The target was a bacterial toxin.

Target sequence: MTRIIVKELIWDRVNLEHIKKHNVSKEEAEEAKNFILHWKTHTKRYLVVSRVGSRLISMVLNRKSTGKYYPVTARDSGKNERRRAYDKEKKQNS

Starting nanobody, numbered sequentially along the chain: QVQLVETGGGLVQPGGSLRLSCTASGFNVIYSSMYWVRQAPGKGLEWLSEINANRGITSYADSVKGRFTISRDNAKNTLYLQMNSLQPDDTAVYFCAKKDFDSSRGGKPYFYWGQGTQVTVSS

Backbone model:
């Protein structure tokens, strides 16, 4: 299992506007770095899924340096992402 | 029906130790950022420690770093604060807090609070 630690999210005007289009605030995205699921999608690129309040948020991260990640997007999780997250949460809540 | 219930407070002599517990219900402590906060008599809130959701990365205020340790037990759904080398200045009501987000108001953060537990350090 590949483990990553997101210490800092790197923000600019572009990615802040992008997540706003998905109704995700900067504050919600900052919470989302504390994910329940993650996997590597490409070199230095990861998808994370996080419980943020009542939402499940999926966030795509590009690794810029150790502990520093650029959020490419953040959005409500899709059906498969949600199902995997619910299964993970059920096991940890039982 | 998020609930947080703090226990473990009491009277202790200077240099002593106490372990506070915060039992949570209505959510899983591993998926929320959790906090210990205290309020000394006649003072404002002092945010002492944080343990992040999932990863469990911890941080501390300078006033307690090295003496206090935040931790959690996921099986018991409980947050802890181990307090060592207690001083009279540590006398306060201690609260645990859970961060949440108001999705109806653009994802604004807010906190659930427990009732608090009194810690008194006196000779």

All structures and binding effects described here were computed, and none was measured.

## Variant 1: G106R

The takeaway for G106R was that predicted binding held steady. G106, in the binder's CDR3, only grazed target S25, and arginine did no more despite its length and positive charge. The starting design remained the reference.

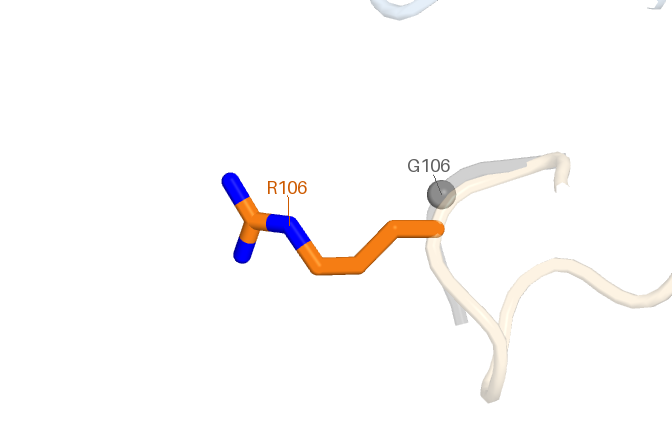
Close-up of G106R, with the old side chain gray and the new one orange; target residues, blue in other close-ups, were too distant to draw. Here and below, any dashes link polar atoms that lie close in one sampled model; the text goes by what most predictions agree on, which may be fewer bonds.

## Variant 2: F101H

The computed binding outlook for F101H was strongly negative. In CDR3, F101 had rested against target E27, E28, E31 and V52, and the histidine variant could not be placed reliably. A smaller, more polar ring probably made a poorer cover for the valine and the carbon stems of the glutamates.

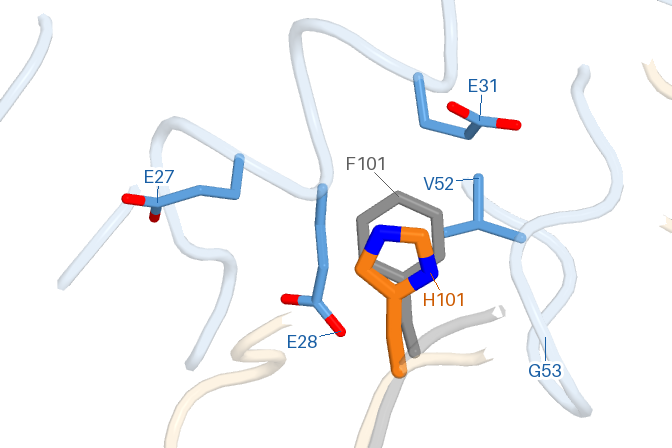
F101H with target E27, E28, E31, V52 and G53.

## Variant 3: F101Y

In silico, F101Y lowered affinity for the target. Tyrosine preserved the six-membered ring and added only a hydroxyl, yet it too gave no dependable bound structure. The site may have lacked room or a partner for that polar group. The reference kept F101.

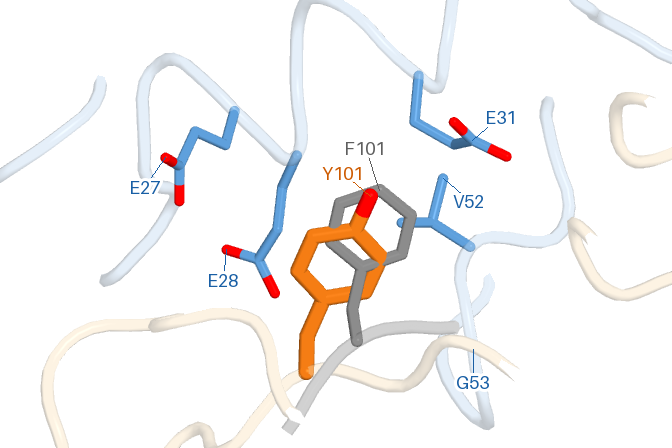
F101Y with target E27, E28, E31, V52 and G53.

## Variant 4: S33V

For S33V, the takeaway was a predicted decline in binding. S33, in CDR1, had formed a hydrogen bond with target E31. The variant's placement was uncertain, but valine has no hydroxyl to offer a carboxylate, so loss of that bond was a plausible cause. Serine stayed.

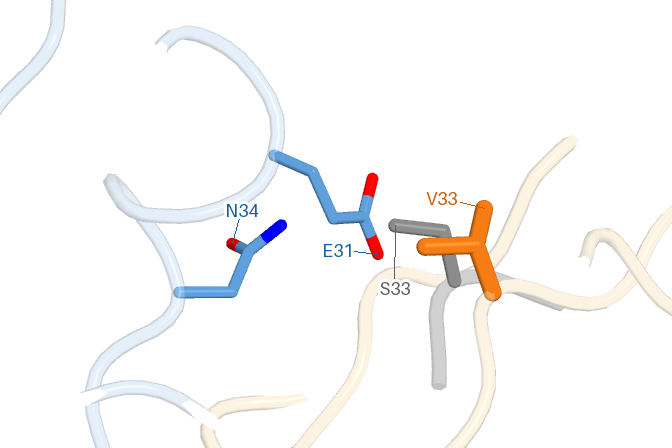
S33V with target E31 and N34.

## Variant 5: G106P

The modelled binding outlook for G106P was positive. Where glycine had only brushed target S25, proline packed against both V24 and S25. Next door, binder R105 gained a salt bridge to target D76 and lay against target R55, despite their like charges, while binder G107 lost its backbone hydrogen bond to target S25. Proline restricts the backbone, so it may have shaped CDR3 favorably as well as adding contact surface. This variant became the reference.

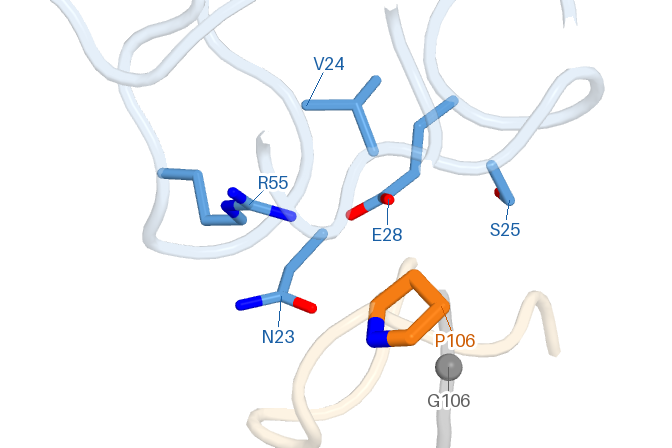
G106P with target N23, V24, S25, E28 and R55.

## Variant 6: I57V/R105Y

In silico, I57V/R105Y reduced affinity. In CDR2, I57 had lightly touched target I5 and V6, whereas the shorter valine made no consistent contact. In CDR3, Y105 gave up the arginine's contacts with target R55 and D76 and settled against N23, V24 and S25.

Binder P106 lost its packing on target V24 and S25, suggesting that tyrosine competed for the same patch. The backbone hydrogen bond of binder G107 shifted from target E28 to S25, and binder Y31 gained a bond to target N93. Neither mutation was kept.

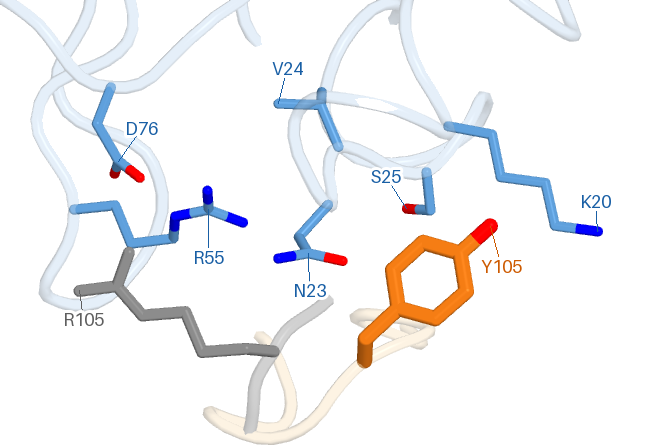
R105Y with target K20, N23, V24, S25, R55 and D76.

## Variant 7: R55Q

The takeaway for the binder mutation R55Q was that predicted binding improved. This CDR2 arginine had leaned on target F35 and hydrogen-bonded to the backbone of I4, but it also sat near the positive charge of target R3. Neutral glutamine retained only the F35 contact. Relief from repulsion apparently outweighed the lost hydrogen bond, and R55Q joined G106P in the reference.

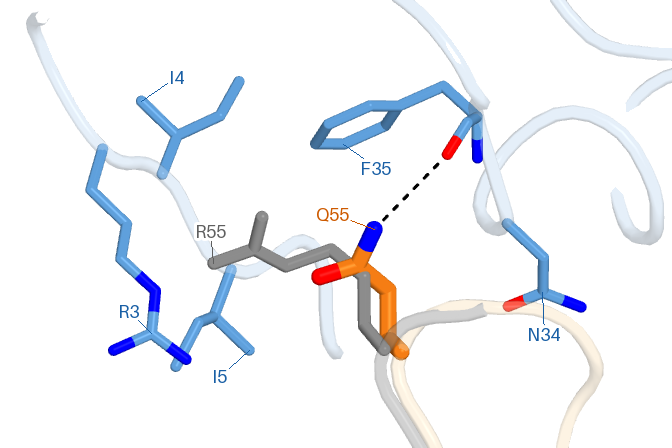
Binder R55Q with target R3, I4, I5, N34 and F35.

## Variant 8: I57F

The predicted binding outlook for I57F was neutral. Isoleucine had skimmed target I5 and V6, and the larger phenylalanine reached far enough to pack against I5. The fuller contact brought no clear benefit, suggesting that this part of CDR2 contributed little. The reference kept I57.

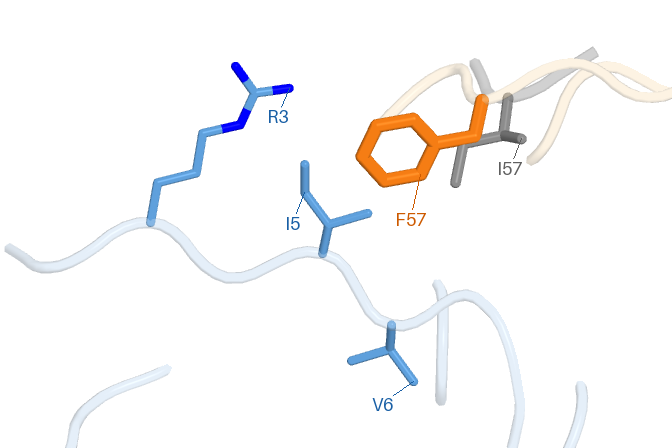
I57F with target R3, I5 and V6.

## Variant 9: D100E/G107N

In silico, D100E/G107N sharply lowered affinity. In the reference CDR3, D100 had scarcely reached target G53, and the backbone of G107 had hydrogen-bonded to target E28. No trustworthy complex emerged for the variant. Glycine permits backbone shapes that other residues resist, so replacing it may have distorted the loop, although the two mutations could not be judged separately. Both were dropped.

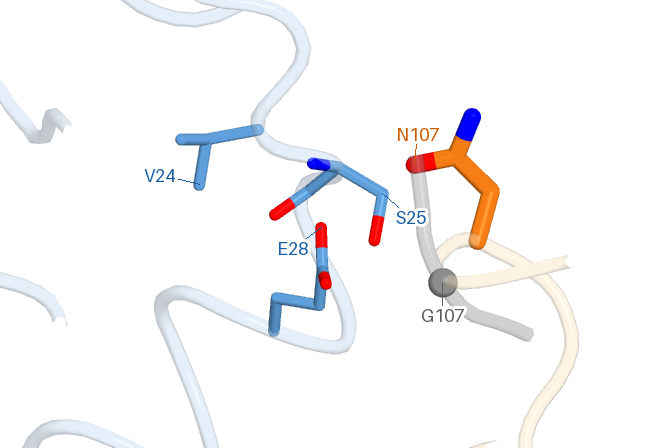
G107N, with the variant laid onto the earlier design's pose, beside target V24, S25 and E28.

## Variant 10: I57V/R105N

For I57V/R105N, the takeaway was little change in predicted binding. V57 just touched target I5. N105 packed against target N23, shedding both the salt bridge to D76 and the like-charge encounter with target R55. Binder S33 and N52 each gained a hydrogen bond to target N34.

These gains and losses may have cancelled. Since I57V also appeared in variant 6, tyrosine looked the likelier cause of that decline, though the references differed. The reference was unchanged.

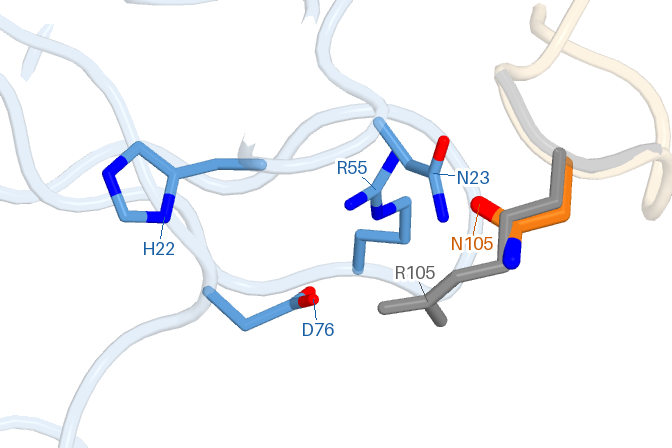
R105N with target H22, N23, R55 and D76.

## Variant 11: A53L/G107T

The computed binding outlook for A53L/G107T was markedly negative. In CDR2, leucine turned the alanine's slight contact with target E31 and N34 into packing, and binder N52 gained a hydrogen bond to N34. In CDR3, T107 lacked the glycine's backbone bond to target E28 and only grazed S25, while binder P106 lost its packing against target V24. A disturbed CDR3 could have been responsible, as could a bulky hydrophobic group beside polar target residues. Neither mutation was carried forward.

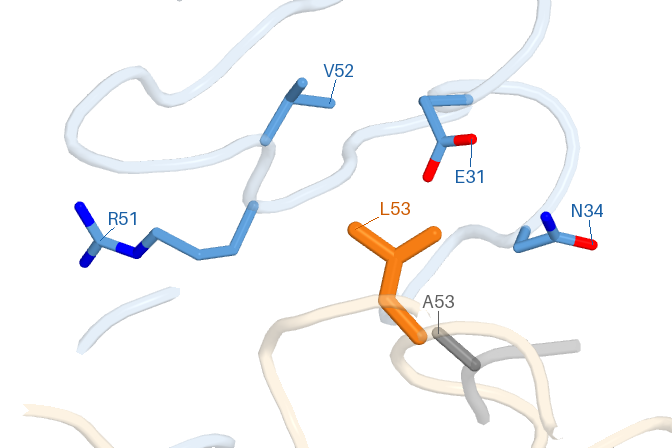
A53L with target E31, N34, R51 and V52.

## Variant 12: S33T/N52T

In silico, S33T/N52T raised affinity for the target. T33 preserved the serine's hydrogen bond to target E31 and added one to N34. In CDR2, T52 packed against target N34, as asparagine had. Threonine carries its hydroxyl on a branched, less mobile side chain, which may have suited this polar patch. Neither mutation was tried alone, so the credit belonged to the pair, and both entered the reference.

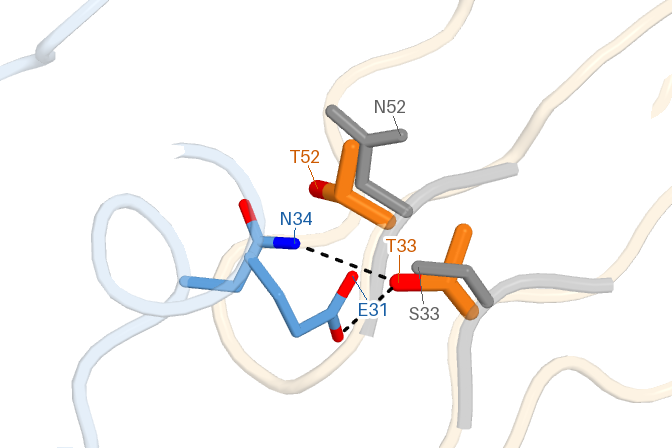
S33T/N52T with target E31 and N34.

## Variant 13: T33K

The takeaway for T33K was a steep fall in predicted binding. Lysine might have seemed a natural partner for target E31, but it hardly touched that residue and lost both of the threonine's hydrogen bonds. It was probably too long for so close a partner. New hydrogen bonds from binder Y31 to target Q92 and from binder Q55 to the target I4 backbone did not compensate, and T33 stayed.

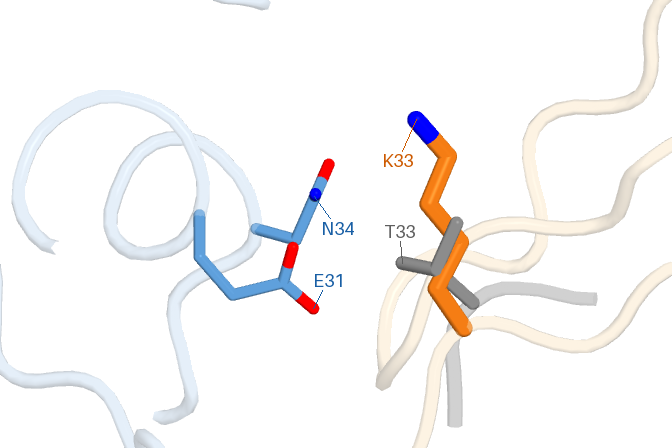
T33K with target E31 and N34.

## Variant 14: T33A

The modelled binding outlook for T33A was negative. Alanine gave up the hydrogen bonds to target E31 and N34, leaving only a faint contact with E31. Crowding was unlikely with so small a residue, so this result, together with S33V, pointed to the value of the hydroxyl. The mutation was discarded.

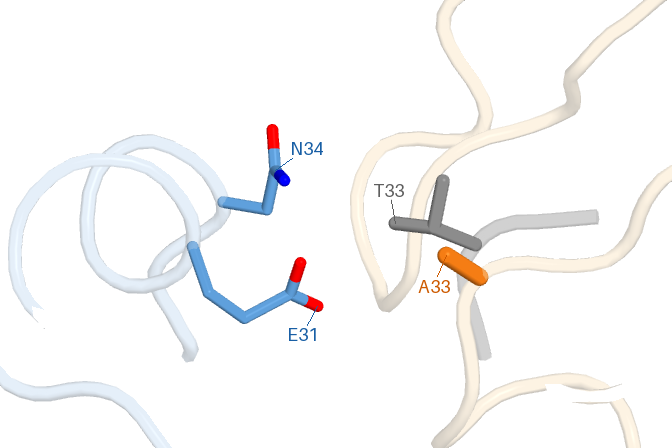
T33A with target E31 and N34.

## Variant 15: D100E/G107D

In silico, D100E/G107D greatly weakened affinity. E100 remained at the fringe of target G53, like the aspartate before it. D107 lost the backbone bond to target E28 and brushed S25 and E27, bringing a negative charge toward an acidic surface. Binder P106 gained a backbone hydrogen bond to target S25 and packing against E28, but binder R105 left target R55 and D76. These shifts suggested G107D as the main cause, without isolating it. Neither mutation was kept.

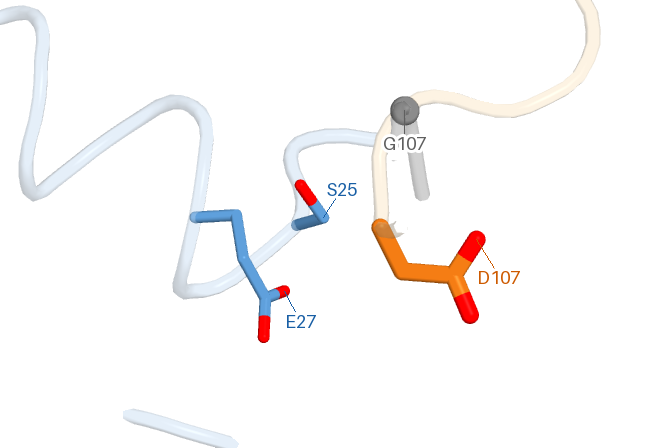
G107D, with the old binder laid onto the new pose, beside target S25 and E27.

## Variant 16: P106G

For the reversion P106G, the takeaway was that predicted binding deteriorated severely. Packing against target V24 and S25 dwindled to a slight touch on S25, and binder R105 again lost target R55 and D76. Added contacts from binder Y31 to target E89 and N93 did not make up the difference. This mirrored variant 5 and supported the idea that proline organized the loop. P106 stayed.

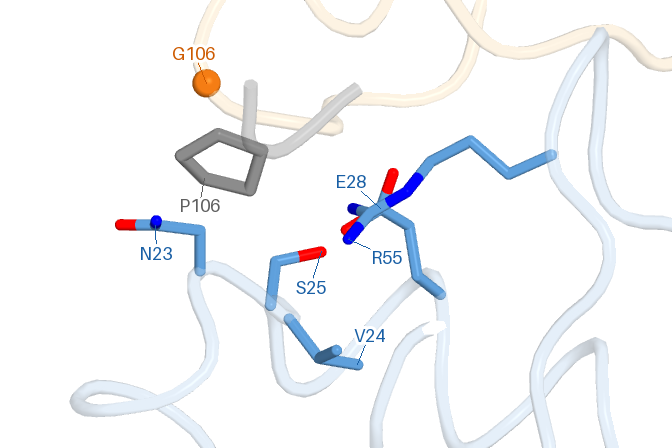
P106G with target N23, V24, S25, E28 and R55.

## Variant 17: Y31L/G107E

The predicted binding outlook for Y31L/G107E was strongly negative. In CDR1, Y31 had packed against target Q92, which leucine barely reached. E107 behaved like the earlier aspartate, losing the backbone bond to target E28 and skimming S25 and E27. Binder R105 separated from target R55 and D76, while binder P106 gained contacts with target S25 and E28, and binder N54 with target I36. Lost aromatic packing and a rearranged CDR3 could both have contributed. The reference stood.

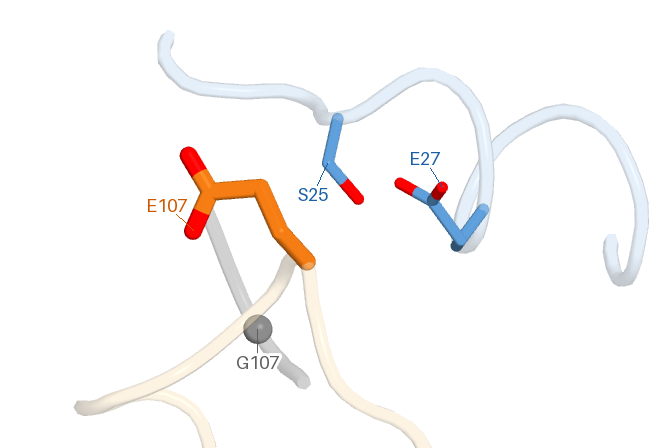
G107E, with the old binder laid onto the new pose, beside target S25 and E27.

## Variant 18: A53N/F101R

In silico, A53N/F101R caused a large drop in affinity. A53 had made only glancing contact with target E31 and N34, whereas F101 had covered target E27, E28, E31 and V52. The variant had no reliable bound position, so no new contacts could explain the result. Despite arginine's charge match with the glutamates, the earlier mutations at 101 suggested that this site preferred a nonpolar ring, though A53N may also have mattered. Both were dropped.

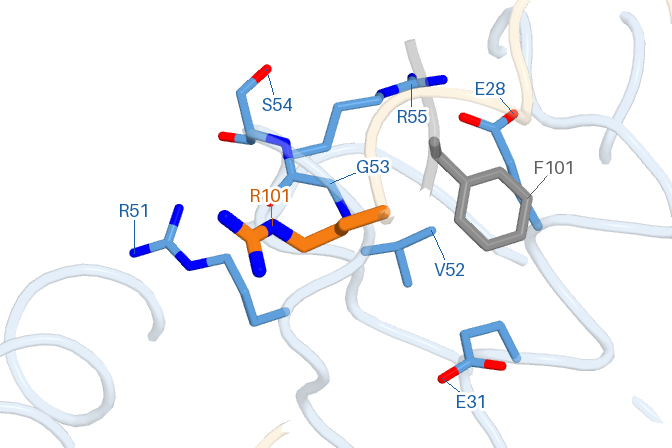
F101R, with the variant laid onto the earlier design's pose, beside target E28, E31 and R51 through R55.

## Variant 19: T33N/Q55L

The takeaway for T33N/Q55L was much weaker predicted binding. Binder N33 still hydrogen-bonded to target E31 and N34, L55 still rested on target F35, and binder N54 gained packing against target I36. The contacts did not explain the loss, and it could not be assigned to either mutation. Neither was kept.

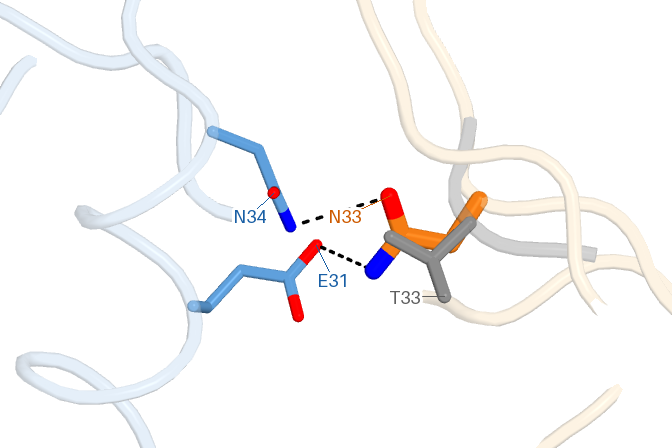
T33N with target E31 and N34.

## Final design

The best design was variant 12, which carried S33T/N52T/R55Q/G106P. It was predicted to bind far better than the starting nanobody, and its interface was modelled with confidence.

Final sequence: QVQLVETGGGLVQPGGSLRLSCTASGFNVIYSTMYWVRQAPGKGLEWLSEITANQGITSYADSVKGRFTISRDNAKNTLYLQMNSLQPDDTAVYFCAKKDFDSSRPGKPYFYWGQGTQVTVSS

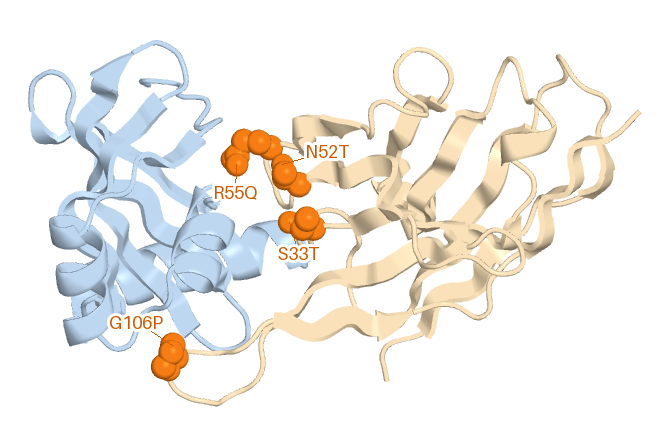
The whole final complex, with the target pale blue, the binder pale orange and the side chains that differ from the start as orange spheres.

## What the target wanted

The predictions favored short polar side chains facing target E31 and N34. Binder T33 hydrogen-bonded to both, supported by T52 and N54 at target N34 and by a salt bridge from binder K99 to target E31. Valine, alanine and lysine were poor choices at binder position 33. At binder position 55, neutral glutamine against target F35 was preferred to a positive charge near target R3.

In CDR3, the predictions favored phenylalanine at 101 over target E27, E28, E31 and V52, proline at 106 against target V24 and S25, and glycine at 107 with its backbone bonded to target E28. Binder position 57 was tolerant, and the salt bridge from binder R105 appeared replaceable. The changes to avoid were more polar residues at 101, a return to glycine at 106, and probably any side chain at 107, where every replacement fared far worse, although always alongside a second mutation.